The starting design is a nanobody that rests mainly on its CDR3 loop against a GCN5 family acetyltransferase from an unclassified Marinomonas.

Target: MKEVKEGKAFLESKRLKLRQWQESDLVAFAKLNSDPKVMKFFPNPLGREQSDKLAERLKANISENAYGLWALELLESNTFIGFVGLNKVEVGTGIPDAPMVEIGWRLDASHWGKGYAPEAAKLALDYAFRELKLDEVYSFTSLLNEPSQRVMQKIGMQNTNQDFDHGMLEEGHRLRRHCLYRISSDDWLLTK

Starting design: QVQLVESGGGLVQAGGSLRLSCAASGYIDSILIMGWYRQAPGKERELVAGIFLRSGSTYYADSVKGRFTISRDNAKNTVYLQMNSLKPEDTAVYYCAAAEGAVFFLYYWGQGTQVTVSS

Co-folded model of the target and the binder:
């Protein structure tokens, strides 16, 4: 499959590259998706087939929309370490203020604690505001997911105080209650 | 990956009814929600109705509540939209949508089917 010529292939920081997915990512992606530590705040770990199909969909989404959940690569070693990026959220999900664009991430546990998620997320936000000209970007996660909330805070997002029940999770699910964070283009540009 | 095929669109007079169908095929194990969106010329795509495939819970746009009913046949991997008391403002291309719940909302879309309500 040829790359989509309309969208950006990648974004770079000092240490990281956001790029299109490739076949060599699949083994490492499956490893992180099966890791209980990584998947603690997602409904279920994934099997290999589920993980591969997700990567195929994320790749197609980037090609179709000129943004998406990019593969995250460490420049020093050319190592795939997870994903970071943007995703369209449609109305009807129970998520306040939809439709919107969310930002999200998932990194292999061996690469946590090094500031990679905030560094990569700032690249994605800059692209969202500078290139896509979005007015605002959101992020949401389980109330229990304090680590991701700290990343949201580090990148300048603020809690909207619009906690909600995630529509993809049934009543009584431990992760059902979510928080919603937001950052506006004006706020982003004032801090850059 | 996932294919969605809509049927049932057409031309109908105001006050009439239509039933849309959407059959899903391919790798559907991770699909948690199916539903219908619509787009009129010059307008943004908007939600019409959706259904959670496991629980059967449904949701509707305010503009169609009481007139439209979404339902499912899990054995056929098919959802239906029964549209009653149709109005000219319901005229649009209707898209079937399916959403994965594995990571964020990732949507698959059908090709669309035209519904035209004449006054």
């Amino acid at each position: 499959m040829k790359e989509v010529k309309e969208g950006k292939a990648f974004l770079e920081s000092k240490r990281l590259k956001l790029r299109q997915w490739q076949e060599s990512d699949l083994v490492a992606f499956a490893k992180l998706n099966s890791d209980p530590k990584v998947m603690k705040f997602f409904p279920n770990p994934l099997g290999r087939e589920q993980s591969d199909k997700l990567a195929e969909r994320l790749k197609a989404n980037i090609s179709e929309n000129a943004y998406g959940l990019w593969a995250l690569e460490l420049l020093e070693s050319n190592t795939f370490i997870g994903f970071v990026g943007l995703n369209k959220v449609e109305v009807g999900t129970g998520i306040p203020d939809a439709p919107m664009v969310e930002i999200g991430w998932r990194l292999d546990a061996s690469h946590w604690g090094k500031g990679y998620a905030p560094e990569a997320a700032k690249l994605a936000l800059d692209y969202a505001f500078r290139e896509l000209k979005l007015d605002e970007v959101y992020s949401f996660t389980s109330l229990l997911n304090e680590p991701s909330q700290r990343v949201m805070q580090k990148i300048g997002m603020q809690n909207t105080n619009q906690d909600f029940d995630h529509g993809m999770l049934e009543e009584g699910h431990r992760l059902r209650r979510h928080c919603l964070y937001r950052i506006s283009s004006d706020d982003w540009l004032l801090t850059k | 990956q996932v294919q969605l095929v809509e049927s049932g669109g057409g031309l109908v007079q105001a006050g009439g009814s239509l039933r849309l169908s959407c059959a899903a095929s391919g790798y559907i194990d991770s699909i948690l929600i199916m539903g219908w969106y619509r787009q009129a010329p010059g307008k943004e795509r908007e939600l019409v109705a959706g259904i959670f495939l496991r629980s059967g819970s449904t949701y509707y746009a305010d503009s169609v509540k009481g007139r439209f009913t979404i339902s499912r046949d899990n054995a056929k991997n098919t959802v239906y939209l029964q549209m009653n008391s149709l109005k000219p403002e319901d005229t649009a291309v209707y898209y079937c949508a399916a959403a994965e719940g594995a990571v964020f909302f990732l949507y698959y879309w059908g090709q669309g089917t035209q519904v035209t309500v004449s006054s």

Numbering is sequential along each chain, without an antibody scheme. All structures and binding effects here are computed, not measured.

In CDR3, V103 lies against target L54, F104 against L69 and F83, and F105 among loop residues including H166 and M168. Binder residues 106 to 108 gather around R57 on a target helix. CDR1 reaches that helix and M168, while CDR2 meets target G167 and G92. Each step is compared with the reference, the best design so far.

## Step 1: Y27Q, F104N, F105T, Y108E

What happens with Y27Q in CDR1 and F104N, F105T and Y108E in CDR3?

Prediction: The calculation strongly disfavors the set. No reliable pose emerges. Polar side chains replace rings that lay against the target's helix, strands and loops, probably sacrificing too much buried surface.

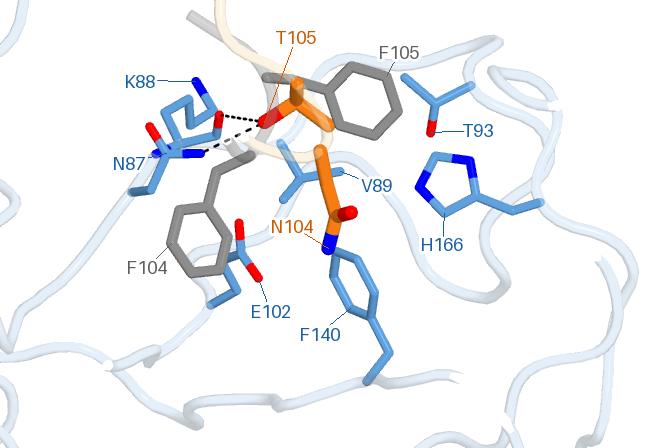
F105T and F104N near target V89, T93, F140 and H166, with old side chains gray, new ones orange and target residues blue. In every panel, a dashed line is a polar contact in that particular model; the description keeps to bonds found in a majority of the models.

## Step 2: L106S

How does L106S in CDR3 fare?

Prediction: It is tolerated in silico, with little change, and the reference stays. Leucine lies against target R57 and L58, whereas serine only grazes R57, so that packing seems dispensable.

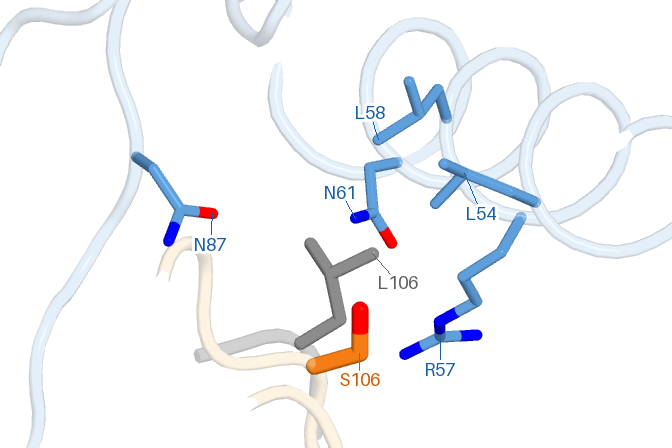
L106S beside target R57 and L58.

## Step 3: G101F, F104R

What do G101F and F104R do in CDR3?

Prediction: The pair is expected to hurt. F101 gains contact with target P43 and H166, while R104 leaves L69 and F83 for a salt bridge with target E102. Burying a charge may cost more than that bridge repays, and binder Q1, L32 and Y37 also lose contacts.

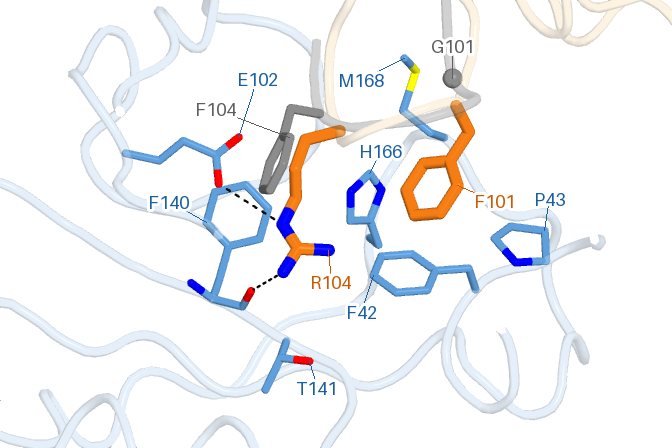
F104R and G101F near target P43, E102, F140 and H166.

## Step 4: A99G, F104L

How do A99G and F104L in CDR3 compare?

Prediction: This variant outperforms in silico and becomes the reference. The pose shifts: L104 settles against target P43, H166, M168 and L169, with its backbone hydrogen-bonded to H166. G99, like alanine, only brushes M168. Leucine plausibly suits this largely nonpolar patch, though neither replacement is tested alone.

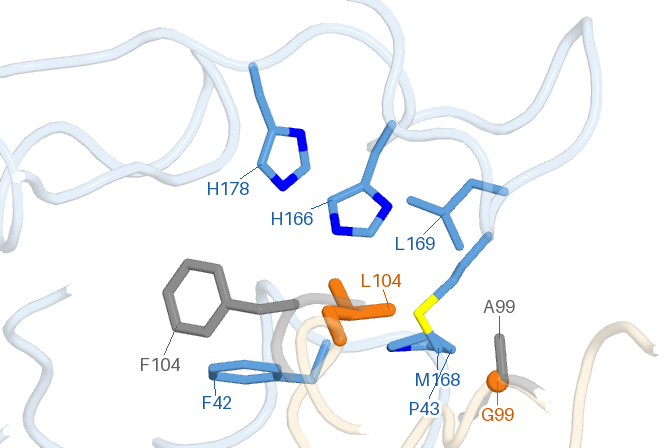
F104L and A99G near target P43, H166, M168 and L169, with the old binder laid onto the new pose.

## Step 5: E100I, G101M, A102Q, L106Q

What follows from E100I, G101M, A102Q and L106Q in CDR3?

Prediction: The variant is predicted to bind more weakly. M101 reaches target P43 and L169, but binder L104 loses P43 and its hydrogen bond to H166, suggesting that methionine displaces it. Q102 keeps alanine's contacts, while I100 and Q106 make only glancing ones.

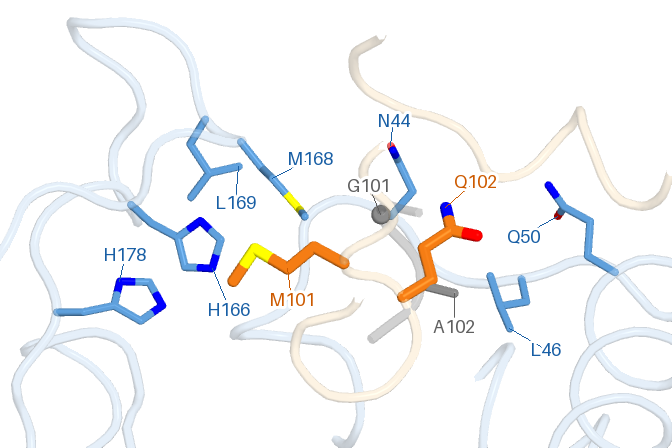
A102Q and G101M near target L46, M168 and L169.

## Step 6: G99I, Y107D

What is the effect of G99I and Y107D in CDR3?

Prediction: They are predicted to be very damaging, leaving no dependable pose. Aspartate cannot reproduce tyrosine's broad contact with target T93 and M168, and isoleucine may crowd the loop's base.

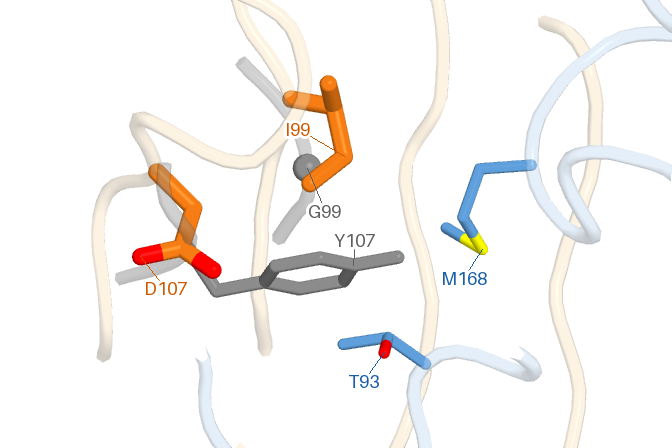
Y107D and G99I with target T93 and M168.

## Step 7: Y27K, S57T, G101D, L104R

How do Y27K in CDR1, S57T in CDR2, and G101D and L104R in CDR3 fare?

Prediction: The set underperforms badly in silico. Its pose is uncertain, so explanations are tentative. Charges replace the tyrosine on target E49, Q50 and K53 and the leucine on the M168 patch, and another enters near P43. S57T alters only a faint contact with target E170.

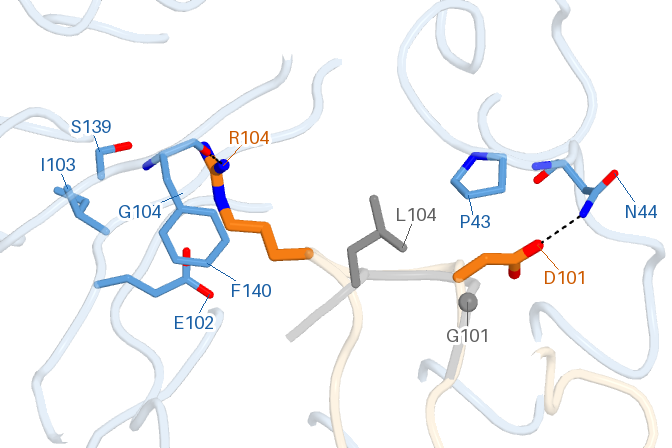
L104R and G101D near target P43, E102 and F140.

## Step 8: S30P, E100I, G101R, L106V

What about S30P in CDR1 with E100I, G101R and L106V in CDR3?

Prediction: Much weaker binding is predicted. R101 hydrogen-bonds to target Q50, which P30 no longer touches. V106 still meets R57, and I100 adds little. Binder L104 again loses its bond to target H166, and F105 leaves L69 and N87, so a disturbed CDR3 may be responsible.

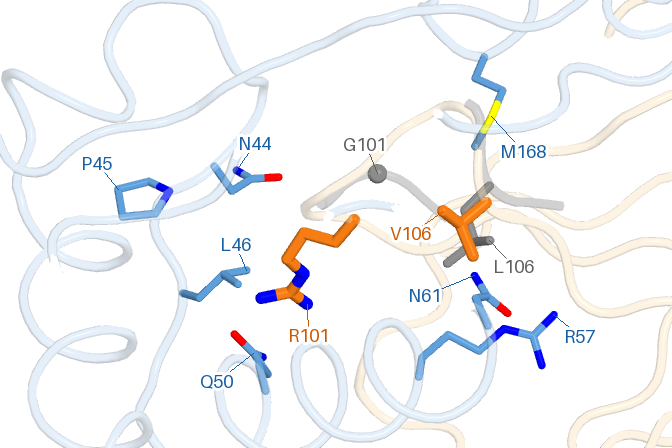
L106V and G101R near target L46, Q50 and R57.

## Step 9: Y108N

What does Y108N in CDR3 do?

Prediction: This single replacement is strongly disfavored by the calculation, and no trustworthy pose remains. Tyrosine both lies against target R57 and hydrogen-bonds to it. Asparagine is polar too, but probably lacks the reach and flat face that suit arginine.

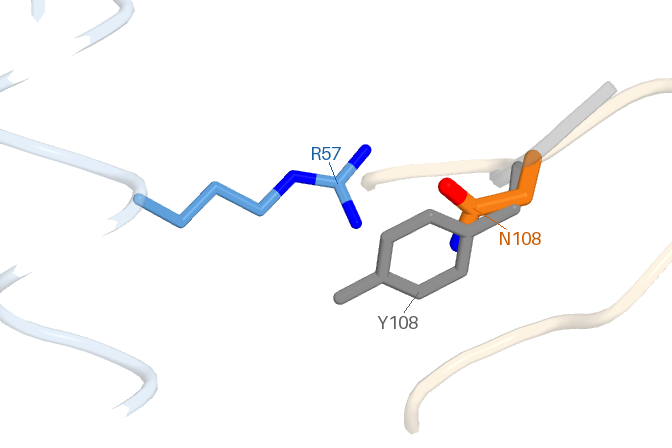
Y108N beside target R57.

## Step 10: L32Y, F52G

How do L32Y in CDR1 and F52G in CDR2 compare?

Prediction: They are expected to hurt greatly. The model finds no convincing placement. Glycine removes the ring covering target M168, L169 and E170, while tyrosine adds bulk where leucine just skims the target. Either could be responsible.

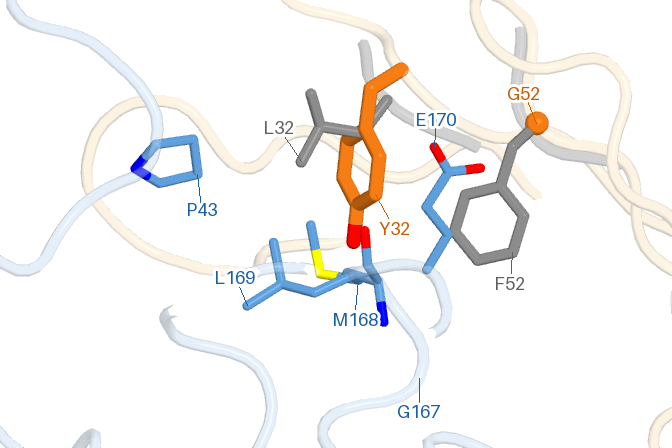
L32Y and F52G near target P43 and G167 to E170, with the variant laid onto the earlier design's pose.

## Step 11: I33N

What happens with I33N in CDR1?

Prediction: Tighter binding is predicted, making this the reference. Asparagine keeps isoleucine's contact with target M168 and adds a hydrogen bond to the G167 backbone. Satisfying that backbone apparently outweighs binder Y37 losing its bond to G92 and L104 leaving L169.

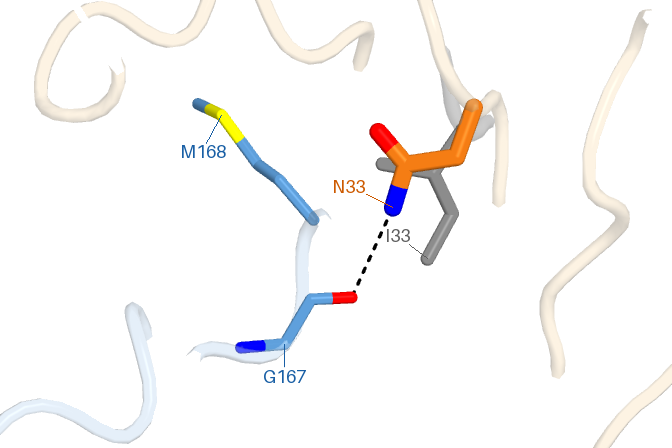
I33N beside target G167 and M168.

## Step 12: F52Y, E100D, V103Y, L106S

What follows from F52Y in CDR2 with E100D, V103Y and L106S in CDR3?

Prediction: The calculation favors the set, which becomes the reference. Y52 keeps the ring's contacts and adds a hydrogen bond to the target's G167 backbone. D100 forms a salt bridge with target R57 that glutamate did not, S106 hydrogen-bonds to R57, and Y103 stays on L54. Credit cannot be divided, and L106S alone made little difference earlier.

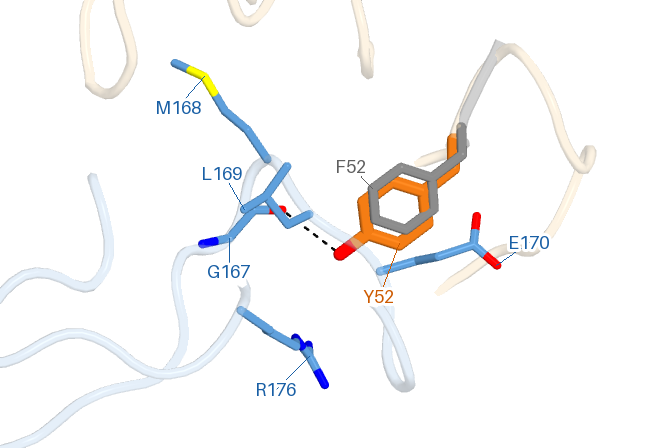
F52Y beside target G167, M168, L169 and E170.

## Step 13: D100S, F105L

How do D100S and F105L in CDR3 fare?

Prediction: The pair underperforms in silico. L105 touches more of the target than phenylalanine did, adding P43, M168 and L169. However, S100 gives up the salt bridge to target R57, and binder Y107 loses its backbone bond to that arginine, which may matter more.

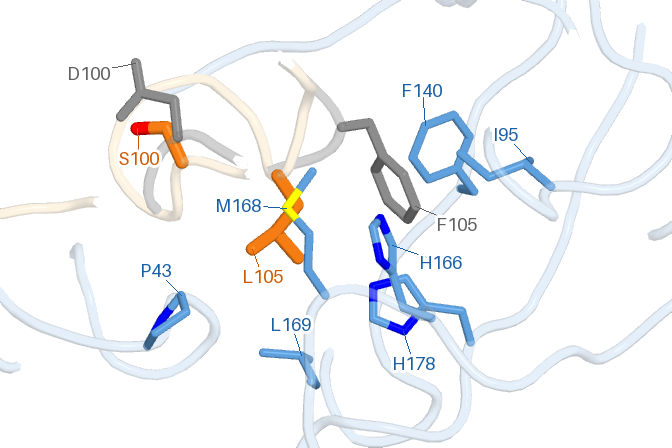
F105L and D100S near target P43, H166, M168 and L169.

## Step 14: D100L

What is the effect of D100L in CDR3?

Prediction: It is predicted to be damaging. Leucine only brushes target M168, and both the salt bridge and binder Y107's backbone bond to R57 disappear. This isolated change supports aspartate as an anchor for the arginine.

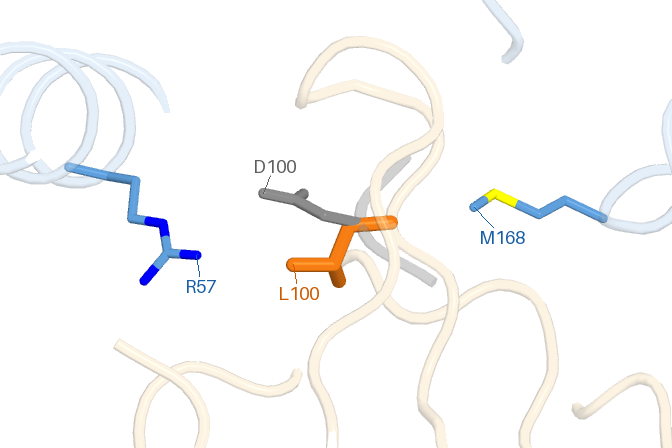
D100L with target R57 and M168.

## Step 15: A102S

What does A102S in CDR3 do?

Prediction: Computed binding is about the same, so the reference stays. Serine sits against target L46 as alanine does. Binder Y52 gains a bond to the L169 backbone while L104 leaves F42, perhaps an even trade.

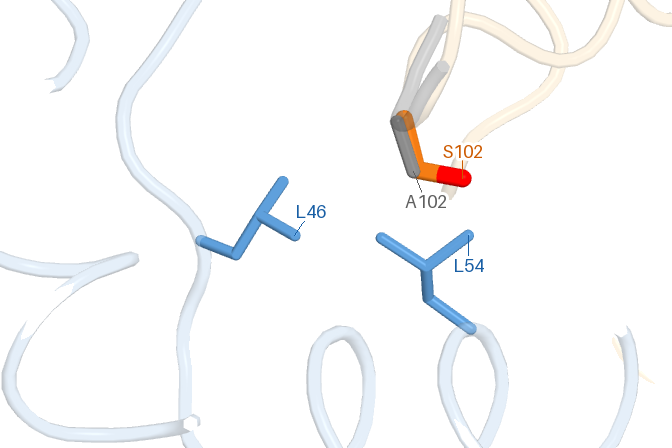
A102S near target L46 and L54.

## Step 16: A102G, S106I

How do A102G and S106I in CDR3 compare?

Prediction: They are disfavored by the calculation. G102 gives up target L46 while gaining a backbone bond to target R106, and binder I106 trades the hydrogen bond to R57 for packing. Either loss could explain the result.

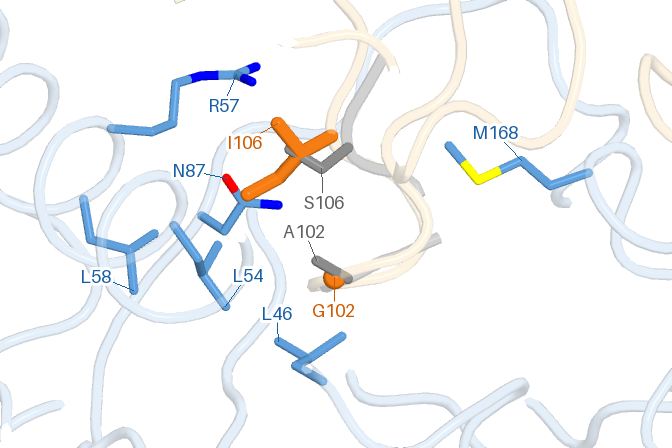
S106I and A102G near target L46 and R57.

## What this target wants

The best design comes from step 12 and carries I33N, F52Y, A99G, E100D, V103Y, F104L and L106S. It is predicted to bind much more tightly than the start, with moderate confidence in the modelled interface.

Final design: QVQLVESGGGLVQAGGSLRLSCAASGYIDSILNMGWYRQAPGKERELVAGIYLRSGSTYYADSVKGRFTISRDNAKNTVYLQMNSLKPEDTAVYYCAAGDGAYLFSYYWGQGTQVTVSS

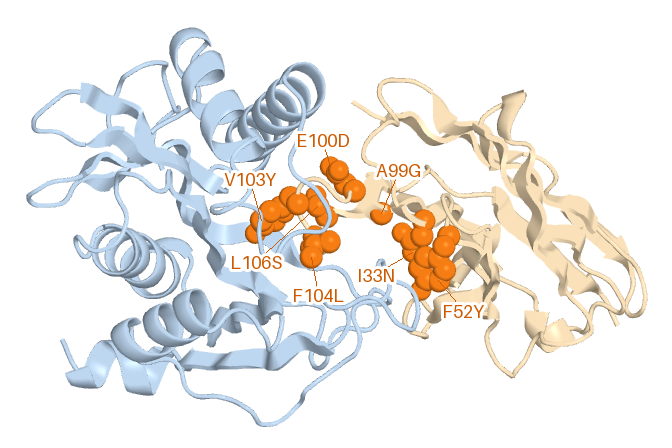
The whole final complex, with the target pale blue, the binder pale orange and side chains that differ from the start as orange spheres.

The predictions favor surrounding target R57 with aspartate at binder position 100 and tyrosine at 108, the positions best supported by single replacements there, accompanied by S106 and the Y107 backbone. At the target's G167 to E170 loop, they favor side chains that both pack and hydrogen-bond to the backbone: asparagine at 33 and, less certainly, tyrosine at 52.

Grouped replacements suggest keeping binder positions 104 and 105 hydrophobic and retaining the rings at 27 and 107. Position 102 accepts alanine or serine against target L46. The predictions discourage removing the charge at 100 or the ring at 108, and every set that adds a side chain at 101 or puts arginine at 104 underperforms in silico.